# Antibody Fv variants against an actinomycete AAA domain-containing protein

The target was an AAA domain-containing protein from Actinomycetes.

Target sequence: MLIVLGGLPGTGKTTLARLLAARIGAVHLRVDTIEQAIVRSGLAQHPVGPVGYVVGYALAEEHLRQGLSVIAESVNPLSVTRDAWRATAVTASASSSTRPGGNRASRWARARQAF

Starting Fv, with heavy (HC) and light (LC) chains each numbered sequentially: VH: EVQLQESGPSLVKPSQTLSLTCSVTGDSVSSLLRSWIRKFPGNKLEYMGYIESDGDTYYHPSLKSRISITRDTSKNQYYLQLNSVTTEDTATYYCASGRGYVWGAGTTVTVSS VL: DIVLTQSPATLSVTPGDSVSLSCRASQSVVAQFHWYQQKSHESPRLLIKYALLLMSGIPSRFSGSGSGTDFTLSINSVETEDFGMYFCQQALSDPVTFGGGTKLEIK

A model of the two together, with the target as the first chain:
């Protein structure tokens, strides 16, 4: 299953993702982490273009095909984030669910039913 | 190795129903999203629709009133049915996994009187 | 629907030349974008996924670049086996759409 967390920085999105990942044993993929690693390596400067998302899509697809659940986190608008990650889940023949970030961590059970 | 193979008629008359079968070997038909894609004369590709692992379907809006995609897990096959065909449905039809990660050999269907 | 415009429609080249094929999307596809090759009498084959990632078994002379709306497939030193049709695809939003194709042919 793919769970997508979108929304602005500072909304508690990362805290929610960590709680969900621990609860369900999911792989937590943060596009920001990938982009920071690229910038800190000296290979590029912000903005790094599509590379963070391309790496994120590829890793999510691989884990979903292995039957693992994935929580994908990025800062793009929720609708764009939903469409992009849903396409990745479709490619991996996996279900997906999208939710806003923030203090709504108790909504995990309903997220599994969002699609 | 996963293989997909289309079968069905090569000639269909206008107003009839086009029915094609995709036979899947090397994998379960329900393990991946299974799609139908067609290529018109002049090299235009159209993604017609798909059936997901859970049985949910998606159809191209222009085909939605006349297309059906179904499967039979016991035969490891999935199917295309296109109703009320016209000469504009003449194309090479491919079954495929996902968005086109694996393609069948293709079968050419001519719609003509 | 997201429209993909491929250019040029045809490239006539000699083996050993390097070429670039262009595909433009009518709106950003956030790297949900793929390249396919179809040789004569064959089915299409996925070359590059997510704009950048070469599929296993594809020669390293192929590469993809671009982002947002503008994408390029490059072939460094074309070989005789590379002649055929090339299609771009967006997979961001349904319906999934393809470009009109670029034919790569021997000069």
């Amino acid at each position: 299953m793919l769970i997508v967390l979108g929304g602005l920085p500072g909304t508690g999105k990362t805290t929610l993702a960590r709680l969900l990942a621990a609860r369900i044993g999911a792989v937590h993929l943060r596009v920001d982490t990938i982009e920071q690693a690229i910038v800190r390596s000296g290979l590029a400067q912000h903005p790094v273009g599509p590379v963070g998302y391309v790496v994120g899509y590829a890793l999510a697809e691989e884990h979903l095909r292995q039957g693992l659940s994935v929580i994908a986190e990025s800062v793009n608008p929720l609708s764009v984030t939903r469409d992009a990650w849903r396409a990745t889940a479709v490619t991996a023949s996996a279900s997906s669910s999208t939710r806003p970030g923030g203090n709504r961590a108790s909504r995990w059970a309903r997220a599994r039913q969002a699609f | 190795e996963v293989q997909l193979q289309e079968s069905g008629p090569s000639l269909v008359k206008p107003s009839q129903t086009l029915s094609l079968t995709c036979s899947v070997t090397g994998d379960s038909v329900s393990s991946l999203l299974r799609s139908w894609i067609r290529k018109f004369p002049g090299n235009k590709l159209e993604y017609m629709g798909y059936i997901e692992s859970d049985g949910d379907t998606y159809y191209h809006p222009s085909l939605k009133s006349r297309i059906s995609i179904t499967r039979d897990t016991s035969k490891n096959q999935y199917y295309l049915q296109l109703n009320s065909v016209t000469t504009e449905d003449t194309a090479t039809y491919y079954c495929a996994s996902g968005r086109g990660y694996v393609w069948g050999a293709g079968t050419t269907v001519t719609v003509s009187s | 629907d997201i429209v993909l415009t491929q250019s040029p429609a045809t490239l006539s080249v000699t083996p050993g030349d390097s070429v670039s094929l262009s595909c433009r999307a009518s709106q950003s596809v956030v790297a949900q974008f793929h390249w396919y090759q179809q040789k004569s009498h064959e089915s299409p084959r996925l070359l590059i996924k997510y704009a950048l990632l070469l599929m296993s078994g594809i020669p390293s002379r192929f590469s993809g670049s671009g982002s947002g709306t503008d994408f390029t497939l490059s072939i460094n030193s074309v070989e005789t086996e590379d002649f055929g049709m090339y299609f771009c695809q967006q997979a961001l939003s349904d319906p999934v759409t393809f470009g009109g194709g670029t034919k790569l042919e021997i000069k």

All structures and outcomes here came from computed predictions of the interface, and none from measurement.

## LC L92F

LC L92, in CDR-L3, rested against target D83 and A84. The swap to phenylalanine was predicted to be harmful. The variant could not be placed reliably on the target, perhaps because a rigid ring did not fit where leucine had met the helix.

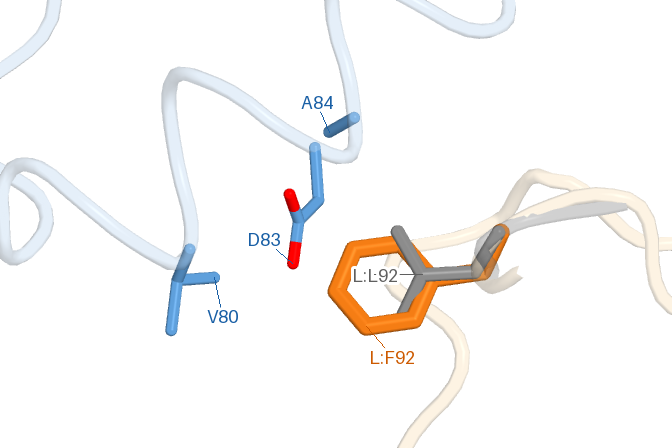
LC L92F overlaid on the parent's pose near target V80, D83 and A84, with the old side chain in gray, the new one in orange and target residues in blue. Each close-up shows one of several predicted models, with close polar atoms joined by dashes; the text goes by what most predictions agree on, which may be fewer bonds.

## LC Y50E

LC Y50, in CDR-L2, lay against target V54 and Y57 and hydrogen-bonded to target E61. The calculation disfavored glutamate here, and no dependable binding mode emerged. The swap probably removed a useful nonpolar surface while putting a negative charge beside target E61.

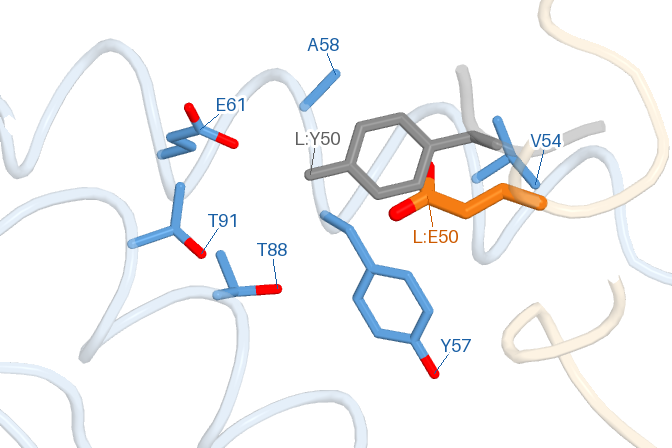
LC Y50E with target V54, Y57, A58, E61, T88 and T91.

## LC Q32W

LC Q32, in CDR-L1, touched target Y57, A84 and A87, and made hydrogen bonds to target T88 and the A84 backbone. Tryptophan was predicted to be damaging, leaving the complex without a trustworthy model. An indole is much larger than an amide and likely could not reproduce those bonds in the same space.

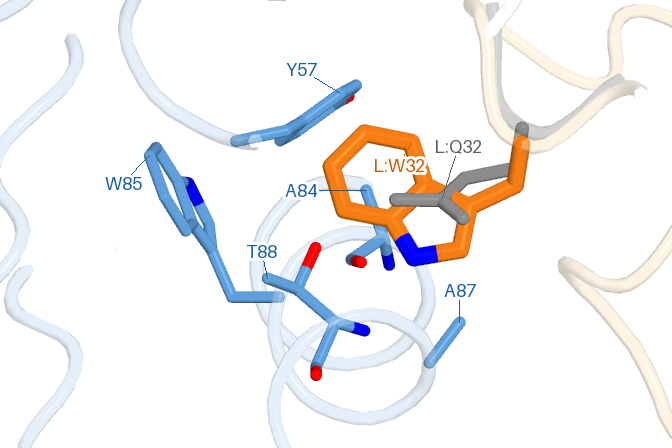
LC Q32W overlaid on the parent's pose, with target Y57, A84, W85, A87 and T88.

## HC E52L

HC E52, in CDR-H2, had no consistent contact with the target. The swap to leucine was predicted to be helpful, and this variant became the parent.

The leucine itself only grazed target V90. However, the pose shifted, bringing HC L32 against target R65, HC Y50 against target V90 and HC R99 against target T91. Removing an unpaired charge near a nonpolar patch may have let the heavy chain settle more closely.

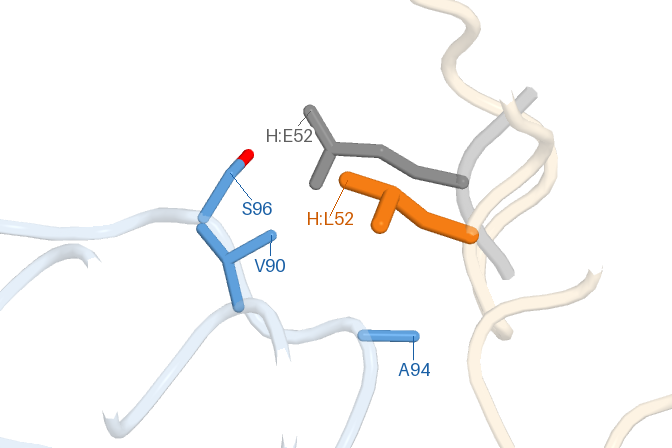
HC E52L with target V90, A94 and S96.

## LC Y50R

This variant put arginine in place of LC Y50, whose ring met target V54 and Y57 and whose hydroxyl bonded to target E61. It was strongly disfavored, and its position on the target was uncertain. Arginine could in principle have paired with target E61, but a flexible, charged chain was apparently a poor substitute for the ring.

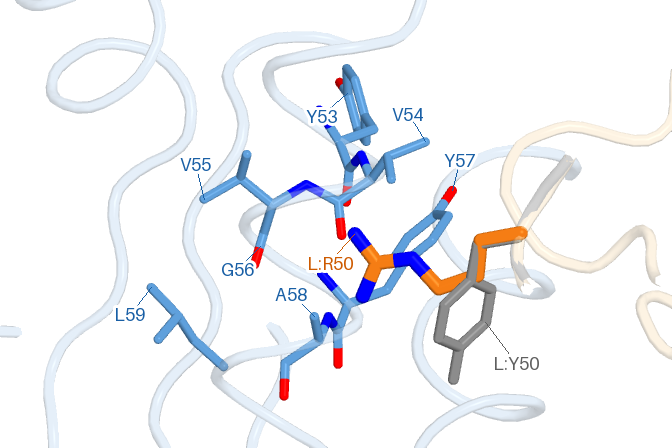
LC Y50R overlaid on the parent's pose, with target Y53, V54, V55, G56, Y57, A58 and L59.

## LC L92W

Tryptophan replaced LC L92, the leucine beside target D83 and A84. The swap was predicted to be very harmful and gave no convincing docked structure. Together with the phenylalanine result, this suggested that the site had little room for an aromatic side chain.

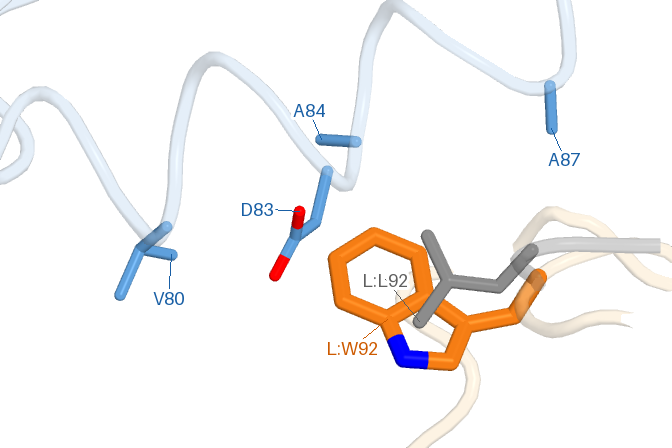
LC L92W with target V80, D83, A84 and A87.

## LC S28P

LC S28, in CDR-L1, only brushed target V80. Proline was predicted to be tolerated, with no clear gain, so the parent was kept.

The proline made the same glancing contact, consistent with a position at the rim of the interface. Elsewhere, HC L33 and HC Y50 lost contact with target V90, and HC R99 lost a hydrogen bond to target T91. Why those losses cost so little was unclear.

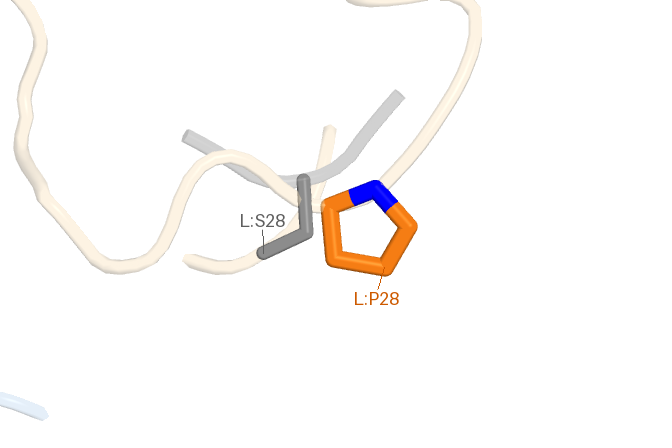
LC S28P, with no target residue near enough to be drawn.

## HC L32I

HC L32, in CDR-H1, leaned on target R65. The calculation strongly favored its isomer isoleucine, and the swap was carried forward.

HC I32 touched both target R65 and T91, while HC R99 gave up its packing against target T91. HC D27 gained a salt bridge to target R65, and HC S31 a hydrogen bond to the same residue. The backbones of HC L33 and target T91 also became hydrogen-bonded. Isoleucine branches closer to the backbone than leucine does, which may have set the whole loop in a better-fitting shape.

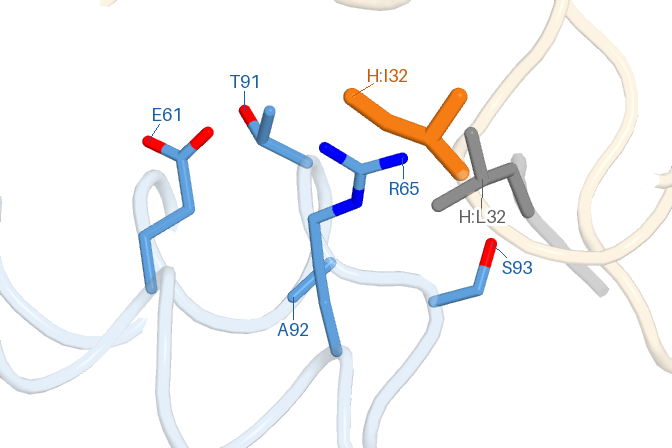
HC L32I with target E61, R65, T91, A92 and S93.

## HC S31W

HC S31, in CDR-H1, was hydrogen-bonded to target R65. Tryptophan at this position was predicted to be highly damaging. No reliable arrangement of the complex was found, possibly because the large ring crowded the loop where it approached the arginine.

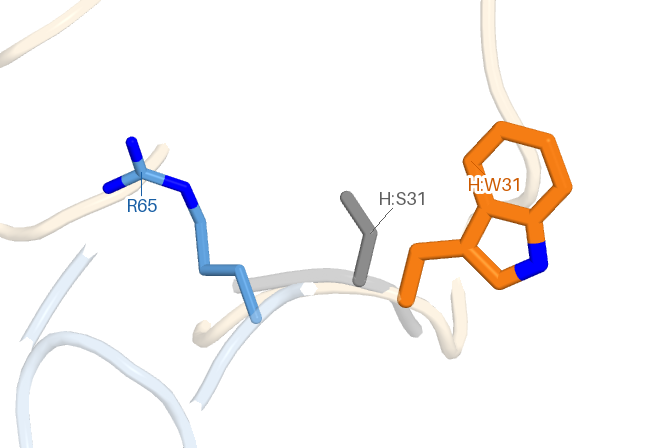
HC S31W with target R65.

## HC D27Q

HC D27, also in CDR-H1, formed the salt bridge with target R65. The swap to neutral glutamine was heavily disfavored.

Glutamine made no lasting contact with the target. HC S31 also lost its bond to target R65, and HC I32 came away from target R65 and T91. The cost may have come from this wider loosening of the loop, so it could not be assigned to the salt bridge alone.

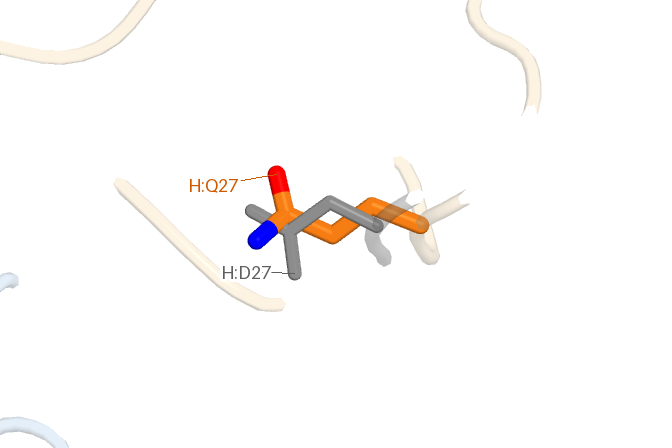
HC D27Q, with the parent overlaid on the new pose and no target residue close enough to show.

## HC S31E

Glutamate replaced HC S31, the serine that hydrogen-bonded to target R65. This variant was predicted to be very harmful.

The new carboxylate did not pair with the arginine, and the residue only skimmed target S93. HC R99 gained contact with target V90, but the HC D27 salt bridge was lost, as were the contacts of HC I32 and the HC L33 backbone with target T91. Since tryptophan had also fared badly, the loop probably needed a small residue here.

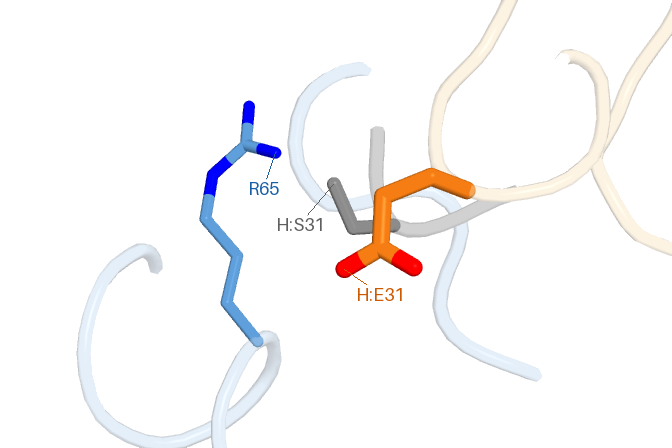
HC S31E with target R65.

## LC Y50I

LC Y50, which covered target V54 and Y57 and bonded to target E61, was changed to isoleucine. The calculation disfavored this by a wide margin.

Isoleucine still met target V54 and Y57 and added target A58, but it could not bond to target E61. Hydrogen bonds from the LC V30 backbone to target Y57 and from HC S31 to target R65 also disappeared. All the swaps tried here suggested that the site needed tyrosine's combination of a flat nonpolar face and a hydroxyl.

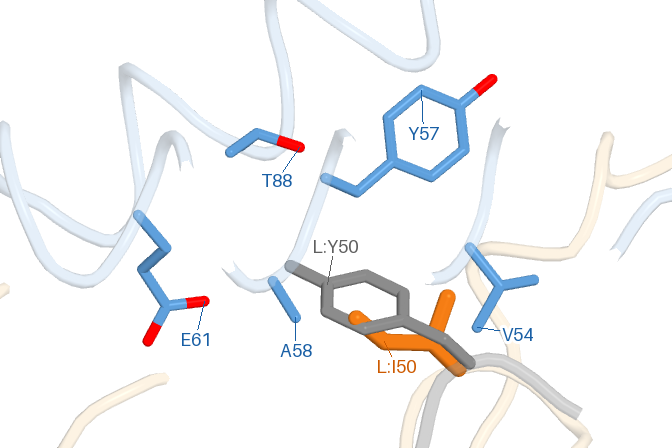
LC Y50I with target V54, Y57, A58, E61 and T88.

## HC L52F

HC L52 made only light contact with target V90 and S93. Enlarging it to phenylalanine was predicted to be severely damaging.

The ring just reached target V90, the pose moved, and HC D27, HC S31 and HC I32 all lost hold of target R65. Position 52 seemed to influence how the heavy chain was seated, with leucine fitting better than either a charged or a bulkier residue.

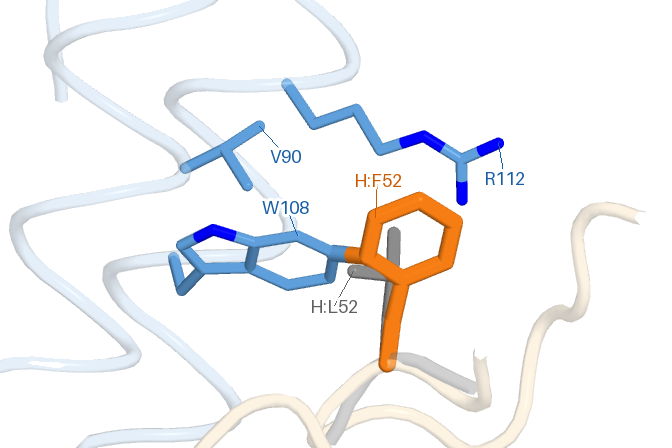
HC L52F, with the parent overlaid on the new pose and target V90, W108 and R112 drawn.

## LC V30D

LC V30, in CDR-L1, sat against target V80 and A84, and its backbone hydrogen-bonded to target Y57. Aspartate was predicted to be highly advantageous, and this variant became the new parent.

LC D30 hydrogen-bonded to target Y57 and T81 and lay against target Y57 and A84. LC Y50 also gained contact with target A58. A short carboxylate likely suited the nearby tyrosine and threonine hydroxyls, which a valine side chain could not bond to. The HC S31 bond to target R65 was lost, suggesting that it was dispensable.

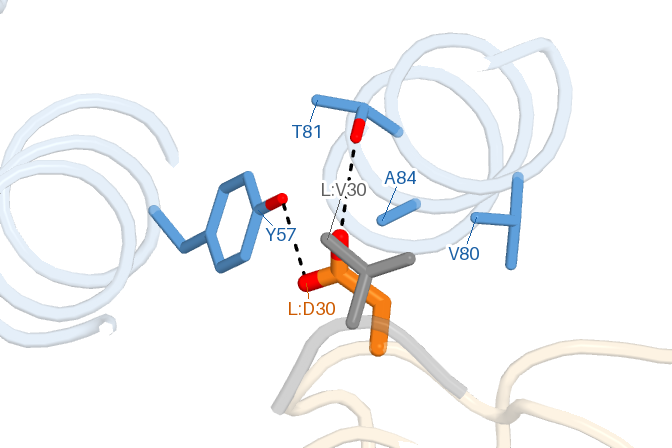
LC V30D with target Y57, V80, T81 and A84.

## LC K49D

LC K49, a framework residue just before CDR-L2, made a salt bridge with target E61. Reversing its charge was strongly disfavored, and the binding mode became uncertain. The swap probably turned an attraction into a repulsion between carboxylates.

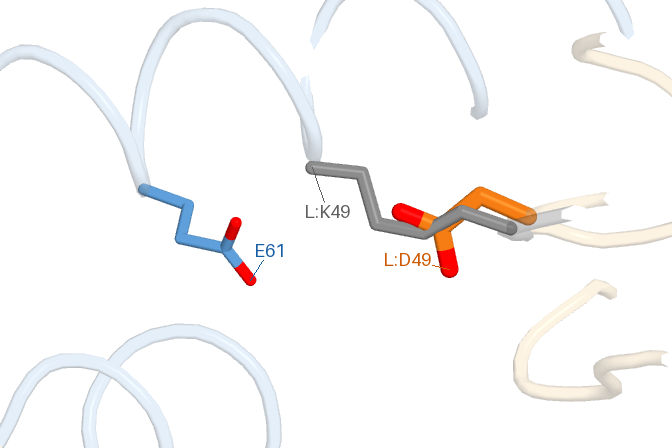
LC K49D overlaid on the parent's pose, with target E61.

## HC R99L

HC R99, in CDR-H3, hydrogen-bonded to target T91 and to the backbone of target A87. Leucine was predicted to be harmful.

It rested on target T91 but could make neither bond. LC A31 gained contact with target Y57, while the HC D27 salt bridge was lost along with hydrogen bonds from HC L33 and HC S53 to the backbone of target T91 and S93, respectively. Arginine's reach and donor groups may have helped anchor the heavy chain at the end of this helix.

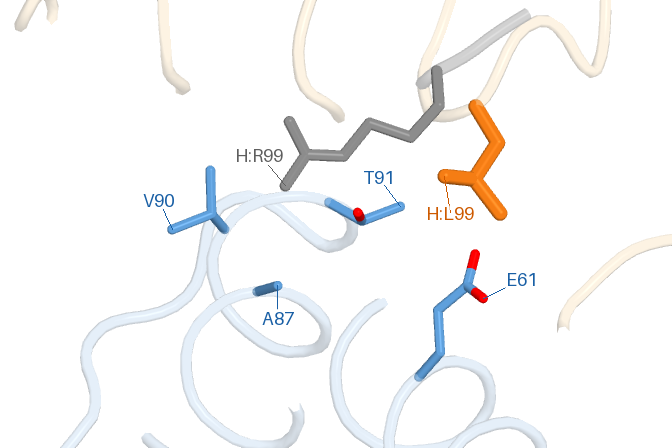
HC R99L with target E61, A87, V90 and T91.

## HC D27W

Tryptophan replaced HC D27, the salt-bridge partner of target R65. The swap was predicted to be harmless but offered no clear gain, and the parent was retained.

The tryptophan had no persistent target contact, and no other contacts were lost. The salt bridge therefore appeared nonessential in this parent. Glutamine had been tried before LC V30D was added and had come with a loosened loop, but the contacts did not explain why the two swaps differed.

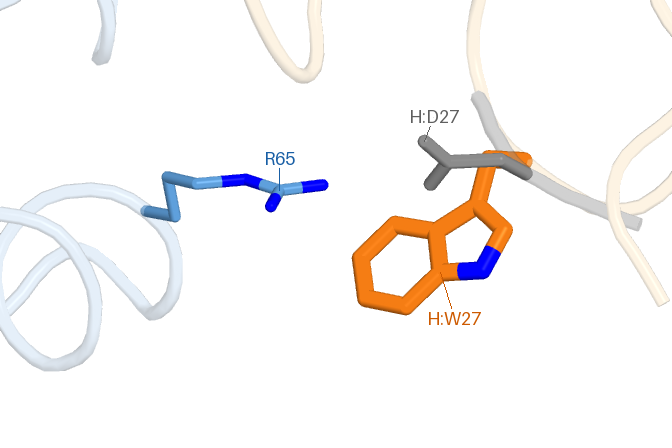
HC D27W with target R65.

## Final design

The best design carried HC L32I + HC E52L + LC V30D. The calculation strongly favored it over the starting Fv and modelled its interface with confidence.

Final sequence: VH: EVQLQESGPSLVKPSQTLSLTCSVTGDSVSSILRSWIRKFPGNKLEYMGYILSDGDTYYHPSLKSRISITRDTSKNQYYLQLNSVTTEDTATYYCASGRGYVWGAGTTVTVSS VL: DIVLTQSPATLSVTPGDSVSLSCRASQSVDAQFHWYQQKSHESPRLLIKYALLLMSGIPSRFSGSGSGTDFTLSINSVETEDFGMYFCQQALSDPVTFGGGTKLEIK

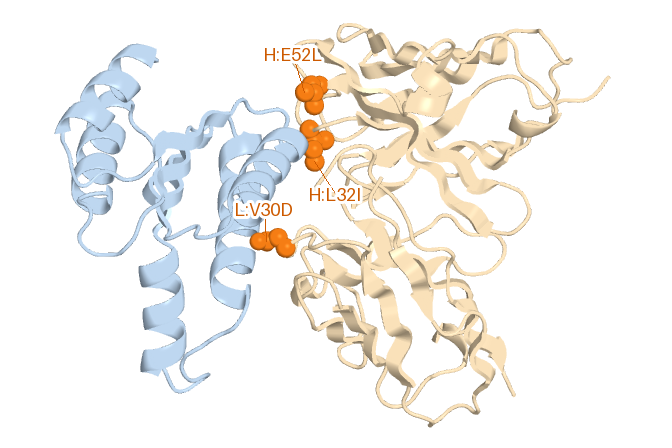
The whole final complex, with the target in pale blue, the binder in pale orange and side chains that differ from the start as orange spheres.

## What the predictions favored for this target

The light chain covered a largely helical surface. Around target V54, Y57 and E61, the predictions favored tyrosine at LC 50 and a positive lysine at LC 49. Along target T81 to T88, they favored compact polar groups: aspartate at LC 30, bonding to target Y57 and T81, and glutamine at LC 32, bonding to target A84 and T88. Leucine suited LC 92, beside target D83 and A84.

The heavy chain held target R65 and the stretch where the helix ended, V90 to S93. Here the predictions favored a small serine at HC 31, isoleucine at HC 32, leucine at HC 52 and a hydrogen-bonding arginine at HC 99. These choices seemed to matter partly by positioning neighboring residues, including the backbone of HC L33. LC 28 accepted proline, while HC 27 gave mixed results.

The swaps to avoid, according to the predictions, were bulky aromatics at LC 32, LC 92, HC 31 and HC 52, and acids at LC 49, LC 50 and HC 31. Purely nonpolar replacements for the hydrogen-bonding LC Y50 and HC R99 were also disfavored, even though they kept touching the target.